Target, ribosome-binding factor A from Bacteroidota: METIKQQRVASVIKRALSEIFVNEAKEWFGDAMITVTVVRVTADLKLAKVYLSIYGIADKNEVLKEIQILKPQIKNLMVQKIRHQLRWMPDLQFFIDDSLDYIEKIDNILNK

Starting binder, a 122-residue nanobody: QVQLVESGGGSAQPGGSLRLSCAVSGSLSYYRLMGWFRQAPGKQRELVARIGNSPSITNYADSVKGRFTISRDNGWNTVYLQSNSLKPEDSAVYYCNVREYGAYSNDKYDYWGQGTQVTVSS

Backbone model:
Amino acid sequence: METIKQQRVASVIKRALSEIFVNEAKEWFGDAMITVTVVRVTADLKLAKVYLSIYGIADKNEVLKEIQILKPQIKNLMVQKIRHQLRWMPDLQFFIDDSLDYIEKIDNILNK
Amino acid sequence: QVQLVESGGGSAQPGGSLRLSCAVSGSLSYYRLMGWFRQAPGKQRELVARIGNSPSITNYADSVKGRFTISRDNGWNTVYLQSNSLKPEDSAVYYCNVREYGAYSNDKYDYWGQGTQVTVSS
Repeated sequence: METIKQQRVASVIKRALSEIFVNEAKEWFGDAMITVTVVRVTADLKLAKVYLSIYGIADKNEVLKEIQILKPQIKNLMVQKIRHQLRWMPDLQFFIDDSLDYIEKIDNILNK
Repeated sequence: QVQLVESGGGSAQPGGSLRLSCAVSGSLSYYRLMGWFRQAPGKQRELVARIGNSPSITNYADSVKGRFTISRDNGWNTVYLQSNSLKPEDSAVYYCNVREYGAYSNDKYDYWGQGTQVTVSS
């Protein structure tokens, strides 16, 4: 069970990364679309696990590899967005989230 | 200093092909995008194709999709543009581009070749 502090840090990170990927994805990844689905922060607040849905390209693992190369650039952009909300920035790990079809199905049911 | 040397331009008939090459030398930082732009007389320079550090991550202008293919060698020293099914509207000066990113800033640095002319007869 996550603490309130873990949930707040996760929410701040999710918003910042979502804006970064919206703004940068066309240049960095061409036709691939990247959505941040979940962020989980460790109890010591030192690591954020970032789950991504990737669309528009068959080789999602190549997009993930490119994101790993871009991690310093992503962290720099994130620091600029969140420096007044968090005193420390956790390190980032990126994972592919294959559950978007499931999430989309649930969302369609709930929004009827 | 980063230097870009283009080759492979010239004249073609409609429906023909040309293969453009760009040799890249010099010291670059950790992340870069490589690509081709073109500029016809009286028009703005436009993106033709771009390739990431992974060769499967590519971006094409709609006007060239399905006809042009960007690729690069494993050493990241040469970028290619295979230009097939050429049309008169493809006539332009083609420029090789490298866009470099700063590791601790959002600065973008563009390096350009001198350009190579592609002329497709009308």

The site was mostly helical, with acidic residues (Glu27, Glu62, Glu66) beside hydrophobic ones (Phe29, Val63, Ile69, Leu70, Leu77). The binder's CDR1 tyrosines lay against target Ile69, Leu70 and Pro72, its CDR2 covered Glu62 and Glu66, and its CDR3 reached Glu27, Gln73 and Leu77. Numbering is sequential along each chain and follows no antibody scheme. All structures and binding effects described here were computed, and none was measured. Each mutant was built from and compared with the baseline, the best design up to that point.

Replacing serine 56 with isoleucine in CDR2 and alanine 103 with proline in CDR3 had a neutral influence on predicted binding. Ile56 rested against target Ile57, Asp59 and Glu62, a surface the serine had only grazed, while Pro103 made no lasting contact. Losses elsewhere, including the salt bridge from binder Lys65 to target Asp31, may have offset the added packing. The starting design remained the baseline.

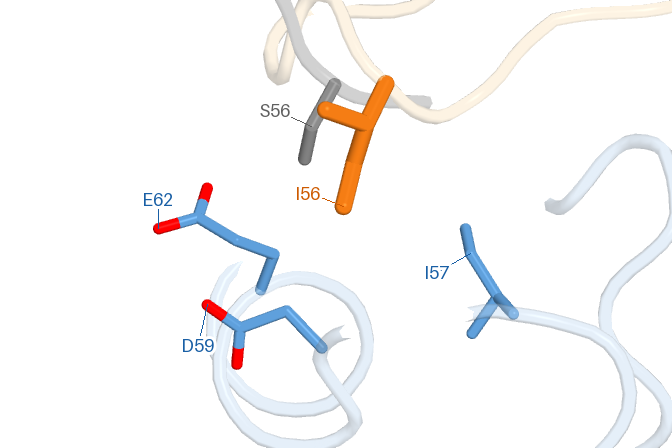
Serine 56 to isoleucine, with the old side chain in gray, the new one in orange, and target Ile57, Asp59 and Glu62 in blue. Each close-up shows one of several predicted models, with close polar atoms joined by dashes; the description keeps to bonds found in a majority of the models.

Modeling suggested that, on changing tyrosine 30 to serine in CDR1 and isoleucine 57 to tryptophan in CDR2, the binder lost much of its affinity. Tyr30 had touched target Pro72, and the isoleucine had sat among target Phe29, Glu62, Val63 and Glu66. The mutant could not be placed reliably, so lost ring packing and crowding by tryptophan were only possible explanations.

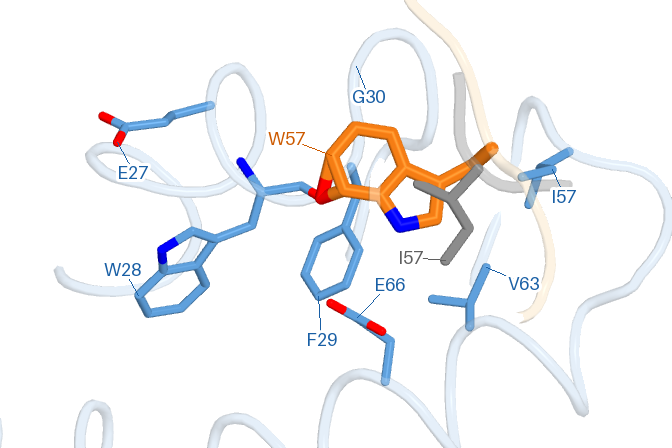
Isoleucine 57 to tryptophan, near target Phe29, Val63 and Glu66.

Introducing isoleucine 57 to leucine in CDR2 and asparagine 106 to valine in CDR3 increased predicted affinity. Leu57 stayed against target Val63 and Glu66. Val106 gave up the asparagine's hydrogen bond to target Gln73 but extended its packing from Leu77 to Asn76 and Gln80, and binder Tyr30 gained a hydrogen bond to the target's Ile69 backbone. A small nonpolar group may suit the surface around Leu77, although neither replacement was tested alone. Both entered the baseline.

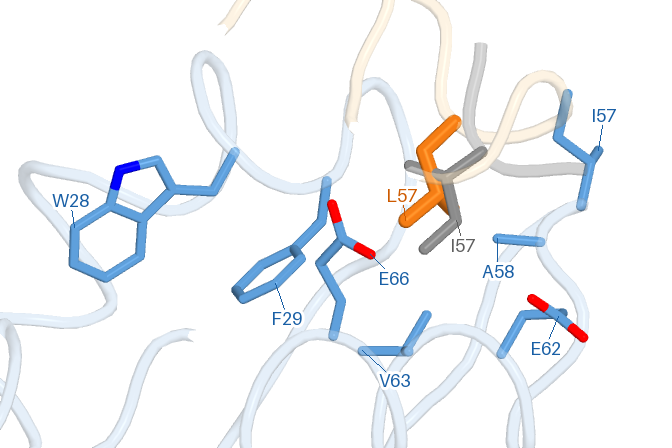
Isoleucine 57 to leucine, near target Phe29, Glu62, Val63 and Glu66.

The mutant carrying leucine 57 to phenylalanine and, in CDR3, serine 105 to leucine lost a great deal of computed affinity. No dependable structure showed what became of Leu57's packing on target Val63 and Glu66 or Ser105's backbone hydrogen bond to target Asn76. Together with the tryptophan result, this hinted that binder position 57 had little room for a ring.

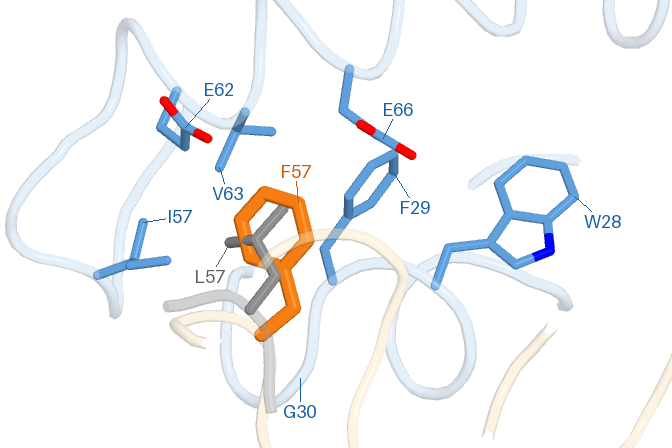
Leucine 57 to phenylalanine, with target Phe29, Val63 and Glu66.

Against the baseline, leucine 33 to glycine in CDR1 with alanine 103 to proline was predicted to be far weaker. Leu33 had leaned on target Glu27, and the Ala103 backbone had bonded to target Asn76. The new arrangement was uncertain. Since proline had been tolerated earlier, suspicion fell on glycine, which removes a side chain and loosens the backbone.

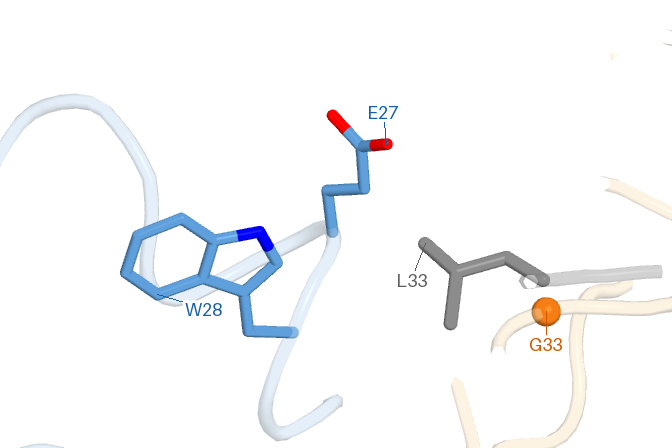
Leucine 33 to glycine, beside target Glu27 and Trp28.

With arginine 50 to lysine in CDR2 and valine 106 to leucine, the binder was expected to bind far less avidly than the baseline. Lys50 bonded to the backbone of target Lys26 and Glu27, where arginine had packed against Glu27. Leu106 kept target Leu77 but left Asn76 and Gln80 for Glu24, Trp28 and Gln73. Binder Tyr30 also lost its bond to target Ile69 and its contact with Pro72, suggesting a costly shift across the interface.

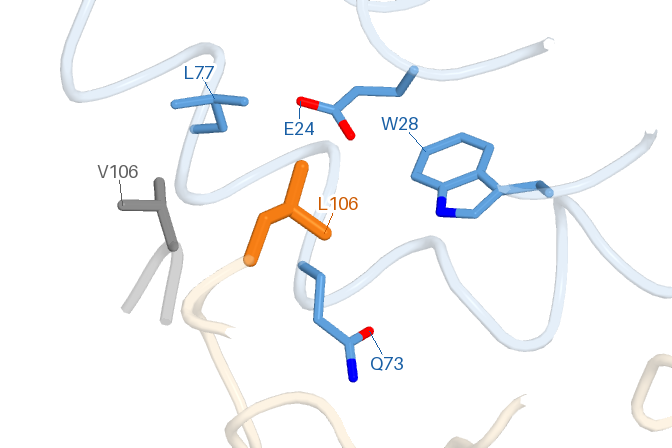
Valine 106 to leucine near target Glu24, Trp28, Gln73 and Leu77, with the old binder laid onto the new pose.

Within CDR3, tyrosine 101 to serine with serine 105 to alanine strongly disfavored predicted binding. Tyr101 had hydrogen-bonded to target Glu27 and Trp28 while lying against Trp28 and Gln73. The mutant yielded no trustworthy complex, but serine could hardly span those residues. That seemed the likelier cause, as Ser105 had bonded through its backbone, which alanine shares.

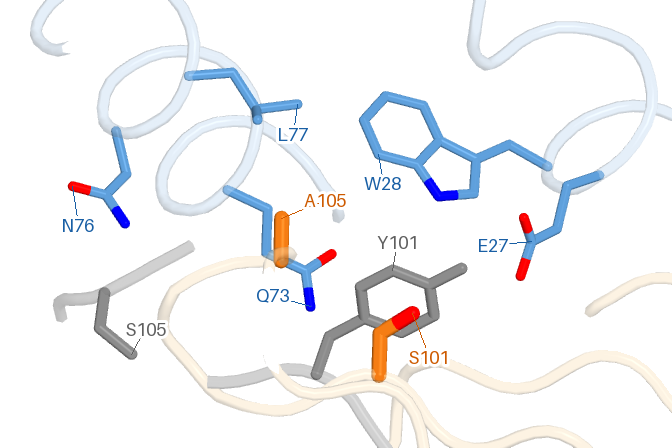
Tyrosine 101 to serine and serine 105 to alanine, with target Glu27, Trp28, Gln73 and Asn76.

Modeling indicated that, after serine 54 to asparagine and threonine 58 to glycine in CDR2, the binder roughly retained its affinity. Asn54 preserved the hydrogen bond to target Glu62, and position 58 only brushed target Gly30 before and after, which may explain the tolerance. Neither replacement was kept.

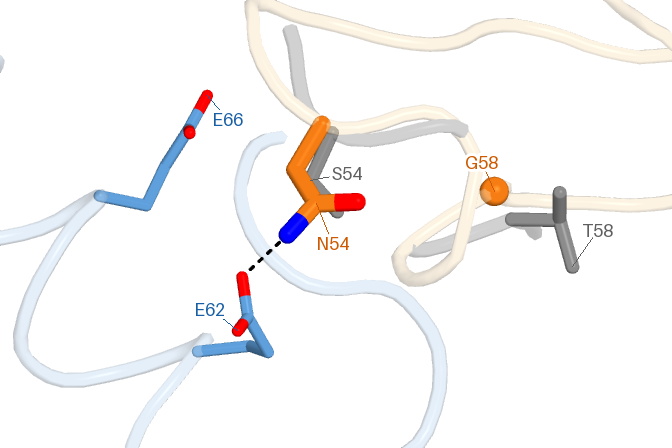
Serine 54 to asparagine and threonine 58 to glycine, with target Glu62 and Glu66.

Introducing asparagine 53 to serine in CDR2 and serine 105 to phenylalanine sharply decreased modeled affinity. Ser53 still bonded to target Glu66 but no longer packed against Ile69. Phe105 traded the backbone bond to target Asn76 for contact with Trp28, Gln73 and Leu77. Accommodating the ring may have displaced CDR1, since binder Tyr30 and Tyr31 lost their hydrogen bonds to target Ile69 and Glu66, respectively.

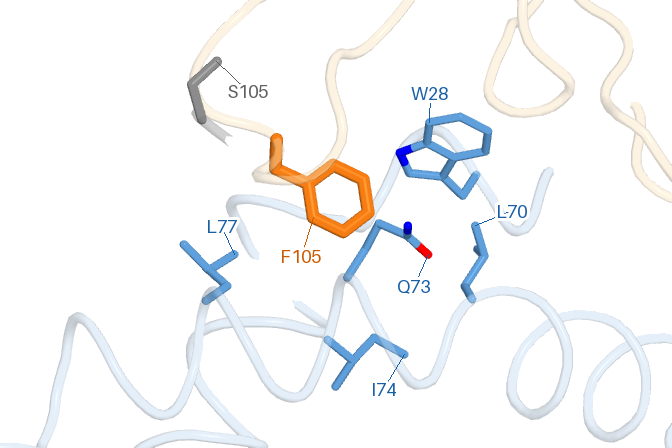
Serine 105 to phenylalanine near target Trp28, Gln73 and Leu77, with the old binder laid onto the new pose.

The mutant combining proline 55 to serine in CDR2 with tyrosine 101 to leucine suffered a large predicted loss of affinity. Its position on the target was unresolved. Leucine lacks the ring and hydroxyl that tyrosine had offered target Glu27, Trp28 and Gln73. Pro55 had made no stable contact, but it may have helped shape its loop.

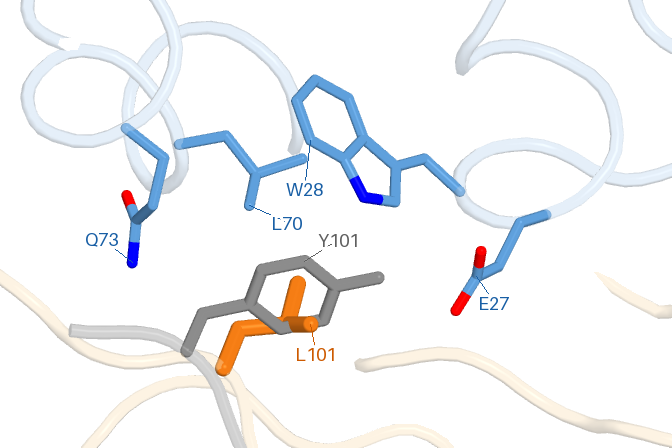
Tyrosine 101 to leucine, among target Glu27, Trp28, Leu70 and Gln73.

Compared with the baseline, tyrosine 30 to tryptophan with arginine 99 to alanine in CDR3 was computed to be much weaker. Tyr30 had bonded to the backbone of target Ile69 and Leu70, and Arg99 had formed a salt bridge with target Glu27. Removing either the hydroxyl or the charge could have been responsible, and no reliable structure emerged to distinguish them.

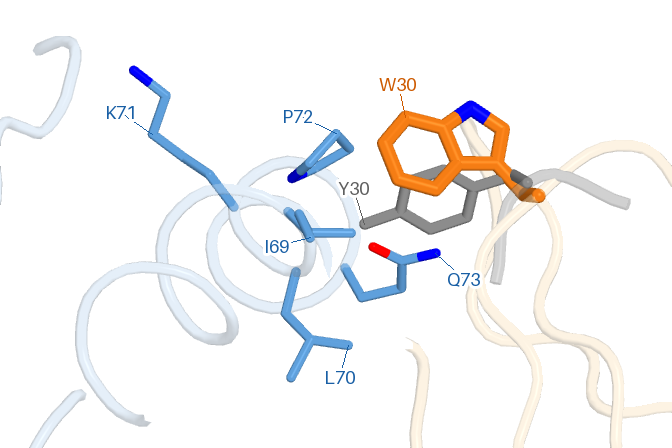
Tyrosine 30 to tryptophan, beside target Ile69, Leu70 and Pro72.

A binder with tyrosine 30 to isoleucine and, in CDR2, asparagine 59 to aspartate was predicted to bind less avidly than the baseline. Ile30 scarcely reached target Ile69 and lost the tyrosine's hydrogen bonds. Asp59 exchanged a bond to the target's Lys26 backbone for a salt bridge with that residue, but it also lay near target Asp31, where repulsion may have cancelled the benefit.

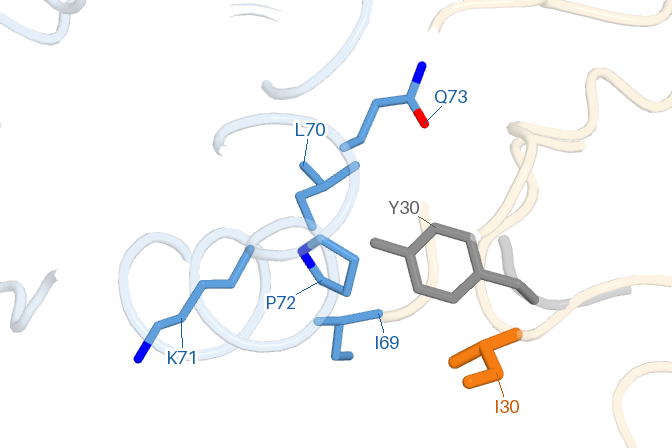
Tyrosine 30 to isoleucine, beside target Ile69, Leu70 and Pro72.

Arginine 99 to tyrosine with valine 106 to isoleucine heavily disfavored modeled binding. Tyrosine could not replace the charge that had faced target Glu27, and isoleucine added bulk where valine had fitted against target Asn76, Leu77 and Gln80. Either might have mattered, but the complex was too uncertain to interpret.

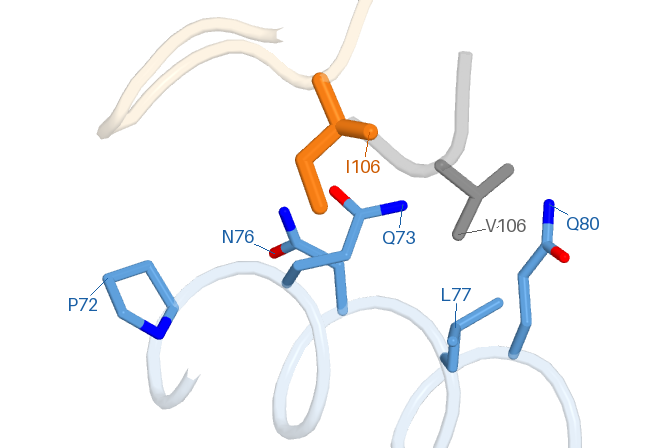
Valine 106 to isoleucine near target Asn76, Leu77 and Gln80, with the mutant laid onto the earlier design's pose.

Modeling suggested that, with tyrosine 31 to phenylalanine in CDR1 and valine 106 to methionine, affinity fell steeply. Phe31 stayed on target Ile69 and Leu70 but, lacking a hydroxyl, lost the hydrogen bond to Glu66. Met106 lost contact with target Gln80, and binder Ala103 and Ser105 lost their backbone bonds to target Asn76. Both loops plausibly contributed.

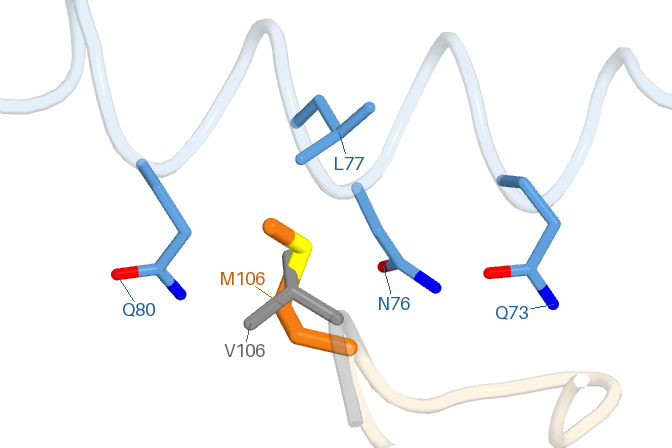
Valine 106 to methionine, with target Gln73, Asn76, Leu77 and Gln80.

Introducing arginine 32 to tyrosine in CDR1 and asparagine 53 to arginine increased computed affinity. Arg53 kept the packing on target Ile69 and formed a salt bridge with Glu66 in place of a backbone hydrogen bond, while binder Ser56 gained a bond to target Glu62. Neither residue at position 32 engaged the target consistently. The new charge pair was the more obvious explanation, though an indirect effect of Tyr32 remained possible. Both replacements joined the baseline.

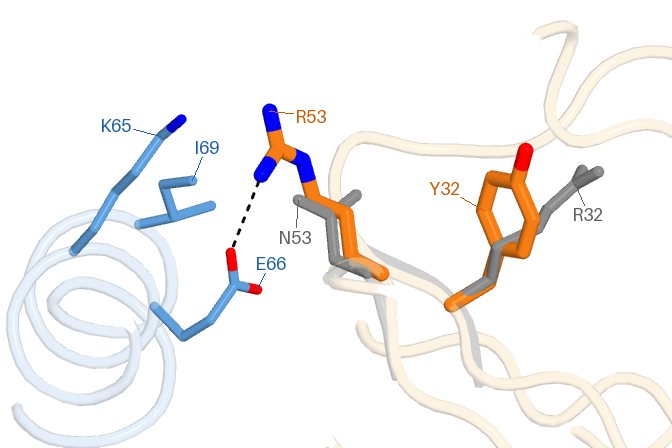
Asparagine 53 to arginine and arginine 32 to tyrosine, with target Lys65, Glu66 and Ile69.

The mutant with serine 54 to threonine and arginine 99 to tryptophan lost much of its predicted affinity. Thr54 hydrogen-bonded to target Glu66 instead of Glu62, and Trp99 offered target Glu27 packing and a hydrogen bond instead of a salt bridge. Binder Arg53 also lost its salt bridge to Glu66, so poorer charge pairing was a reasonable inference.

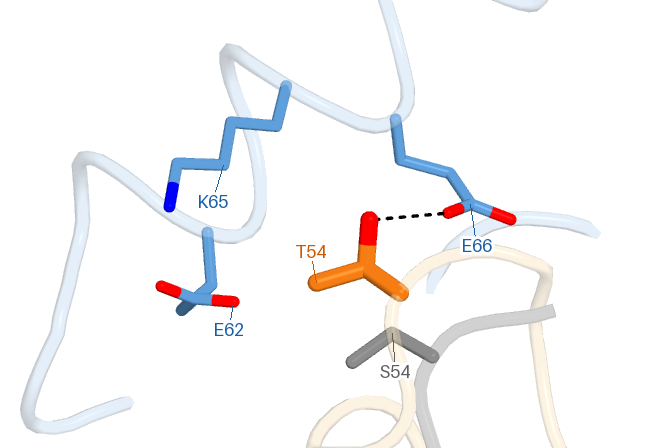
Serine 54 to threonine, near target Glu62, Lys65 and Glu66.

Relative to the baseline, arginine 50 to methionine with arginine 99 to tyrosine was modeled as far weaker. In this baseline, both arginines had formed salt bridges with target Glu27. The mutant found no convincing placement, perhaps because neutral side chains left that carboxylate poorly compensated.

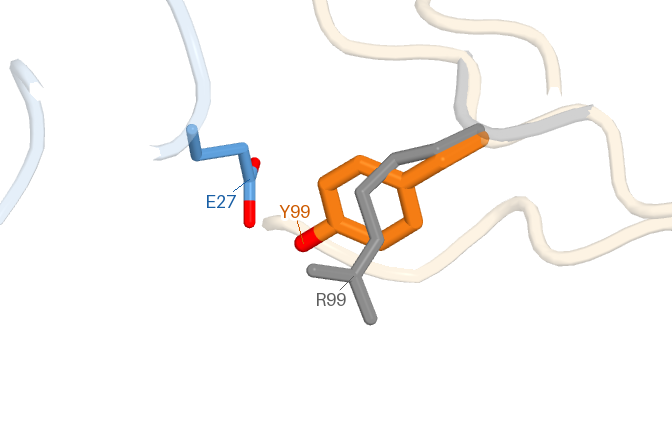
Arginine 99 to tyrosine beside target Glu27, with the mutant laid onto the earlier design's pose.

With glycine 102 to serine and alanine 103 to proline in CDR3, the binder was expected to bind more avidly than the baseline. Local contacts did not explain this: position 102 still only skimmed target Gln73 and Asn76, and position 103 kept its backbone bond to Asn76. Farther away, binder Tyr30 gained bonds to the backbone of target Ile69 and Leu70. A stiffer loop may have helped, although proline had brought no gain in its earlier pairings. Both replacements were kept.

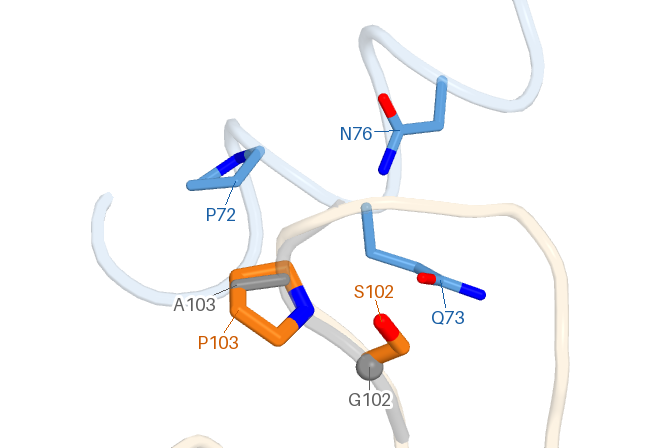
Glycine 102 to serine and alanine 103 to proline, with target Pro72, Gln73 and Asn76.

That mutant was the best design overall and was predicted to bind far better than the start. It carried the new residues Tyr32, Arg53, Leu57, Ser102, Pro103 and Val106, and its interface was modeled with confidence.

Final binder: QVQLVESGGGSAQPGGSLRLSCAVSGSLSYYYLMGWFRQAPGKQRELVARIGRSPSLTNYADSVKGRFTISRDNGWNTVYLQSNSLKPEDSAVYYCNVREYSPYSVDKYDYWGQGTQVTVSS

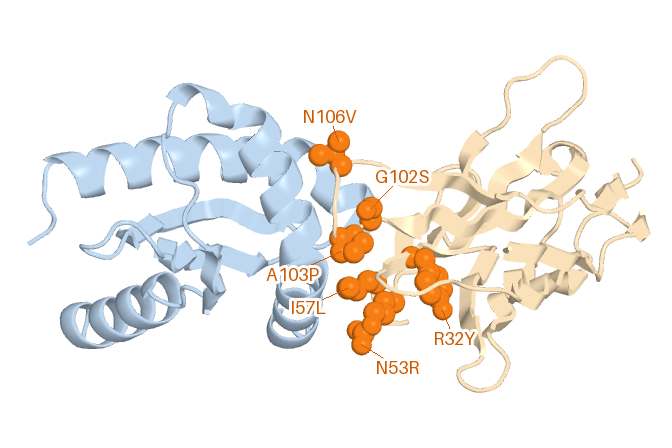
The whole final complex, with the target in pale blue, the binder in pale orange and side chains that differ from the start as orange spheres.

The predictions favored a binder that met this target's glutamates with positive charge: Arg50, Arg99 and Lys108 around target Glu27, and Arg53 at target Glu66. They also favored tyrosines, which can pack and hydrogen-bond at once: Tyr30 along target Ile69 to Gln73, Tyr31 at target Glu66, Ile69 and Leu70, and Tyr101 at target Glu27, Trp28 and Gln73. Modest aliphatic side chains filled the gaps, with Leu33 at target Glu27 and Trp28, Leu57 at target Phe29, and Val106 at target Asn76, Leu77 and Gln80. Serine or asparagine at binder position 54 served target Glu62, while the backbone of Pro103 and Ser105 held target Asn76.

On the binder, the predictions argued against removing the charge at 99, replacing those tyrosines, or putting glycine at 33, an aromatic ring at 57, a hydrophobic residue at 105 or one larger than valine at 106. Extra local contacts were a poor guide when established ones disappeared elsewhere. Because every mutant carried a pair of replacements, these preferences for individual positions remained inferences.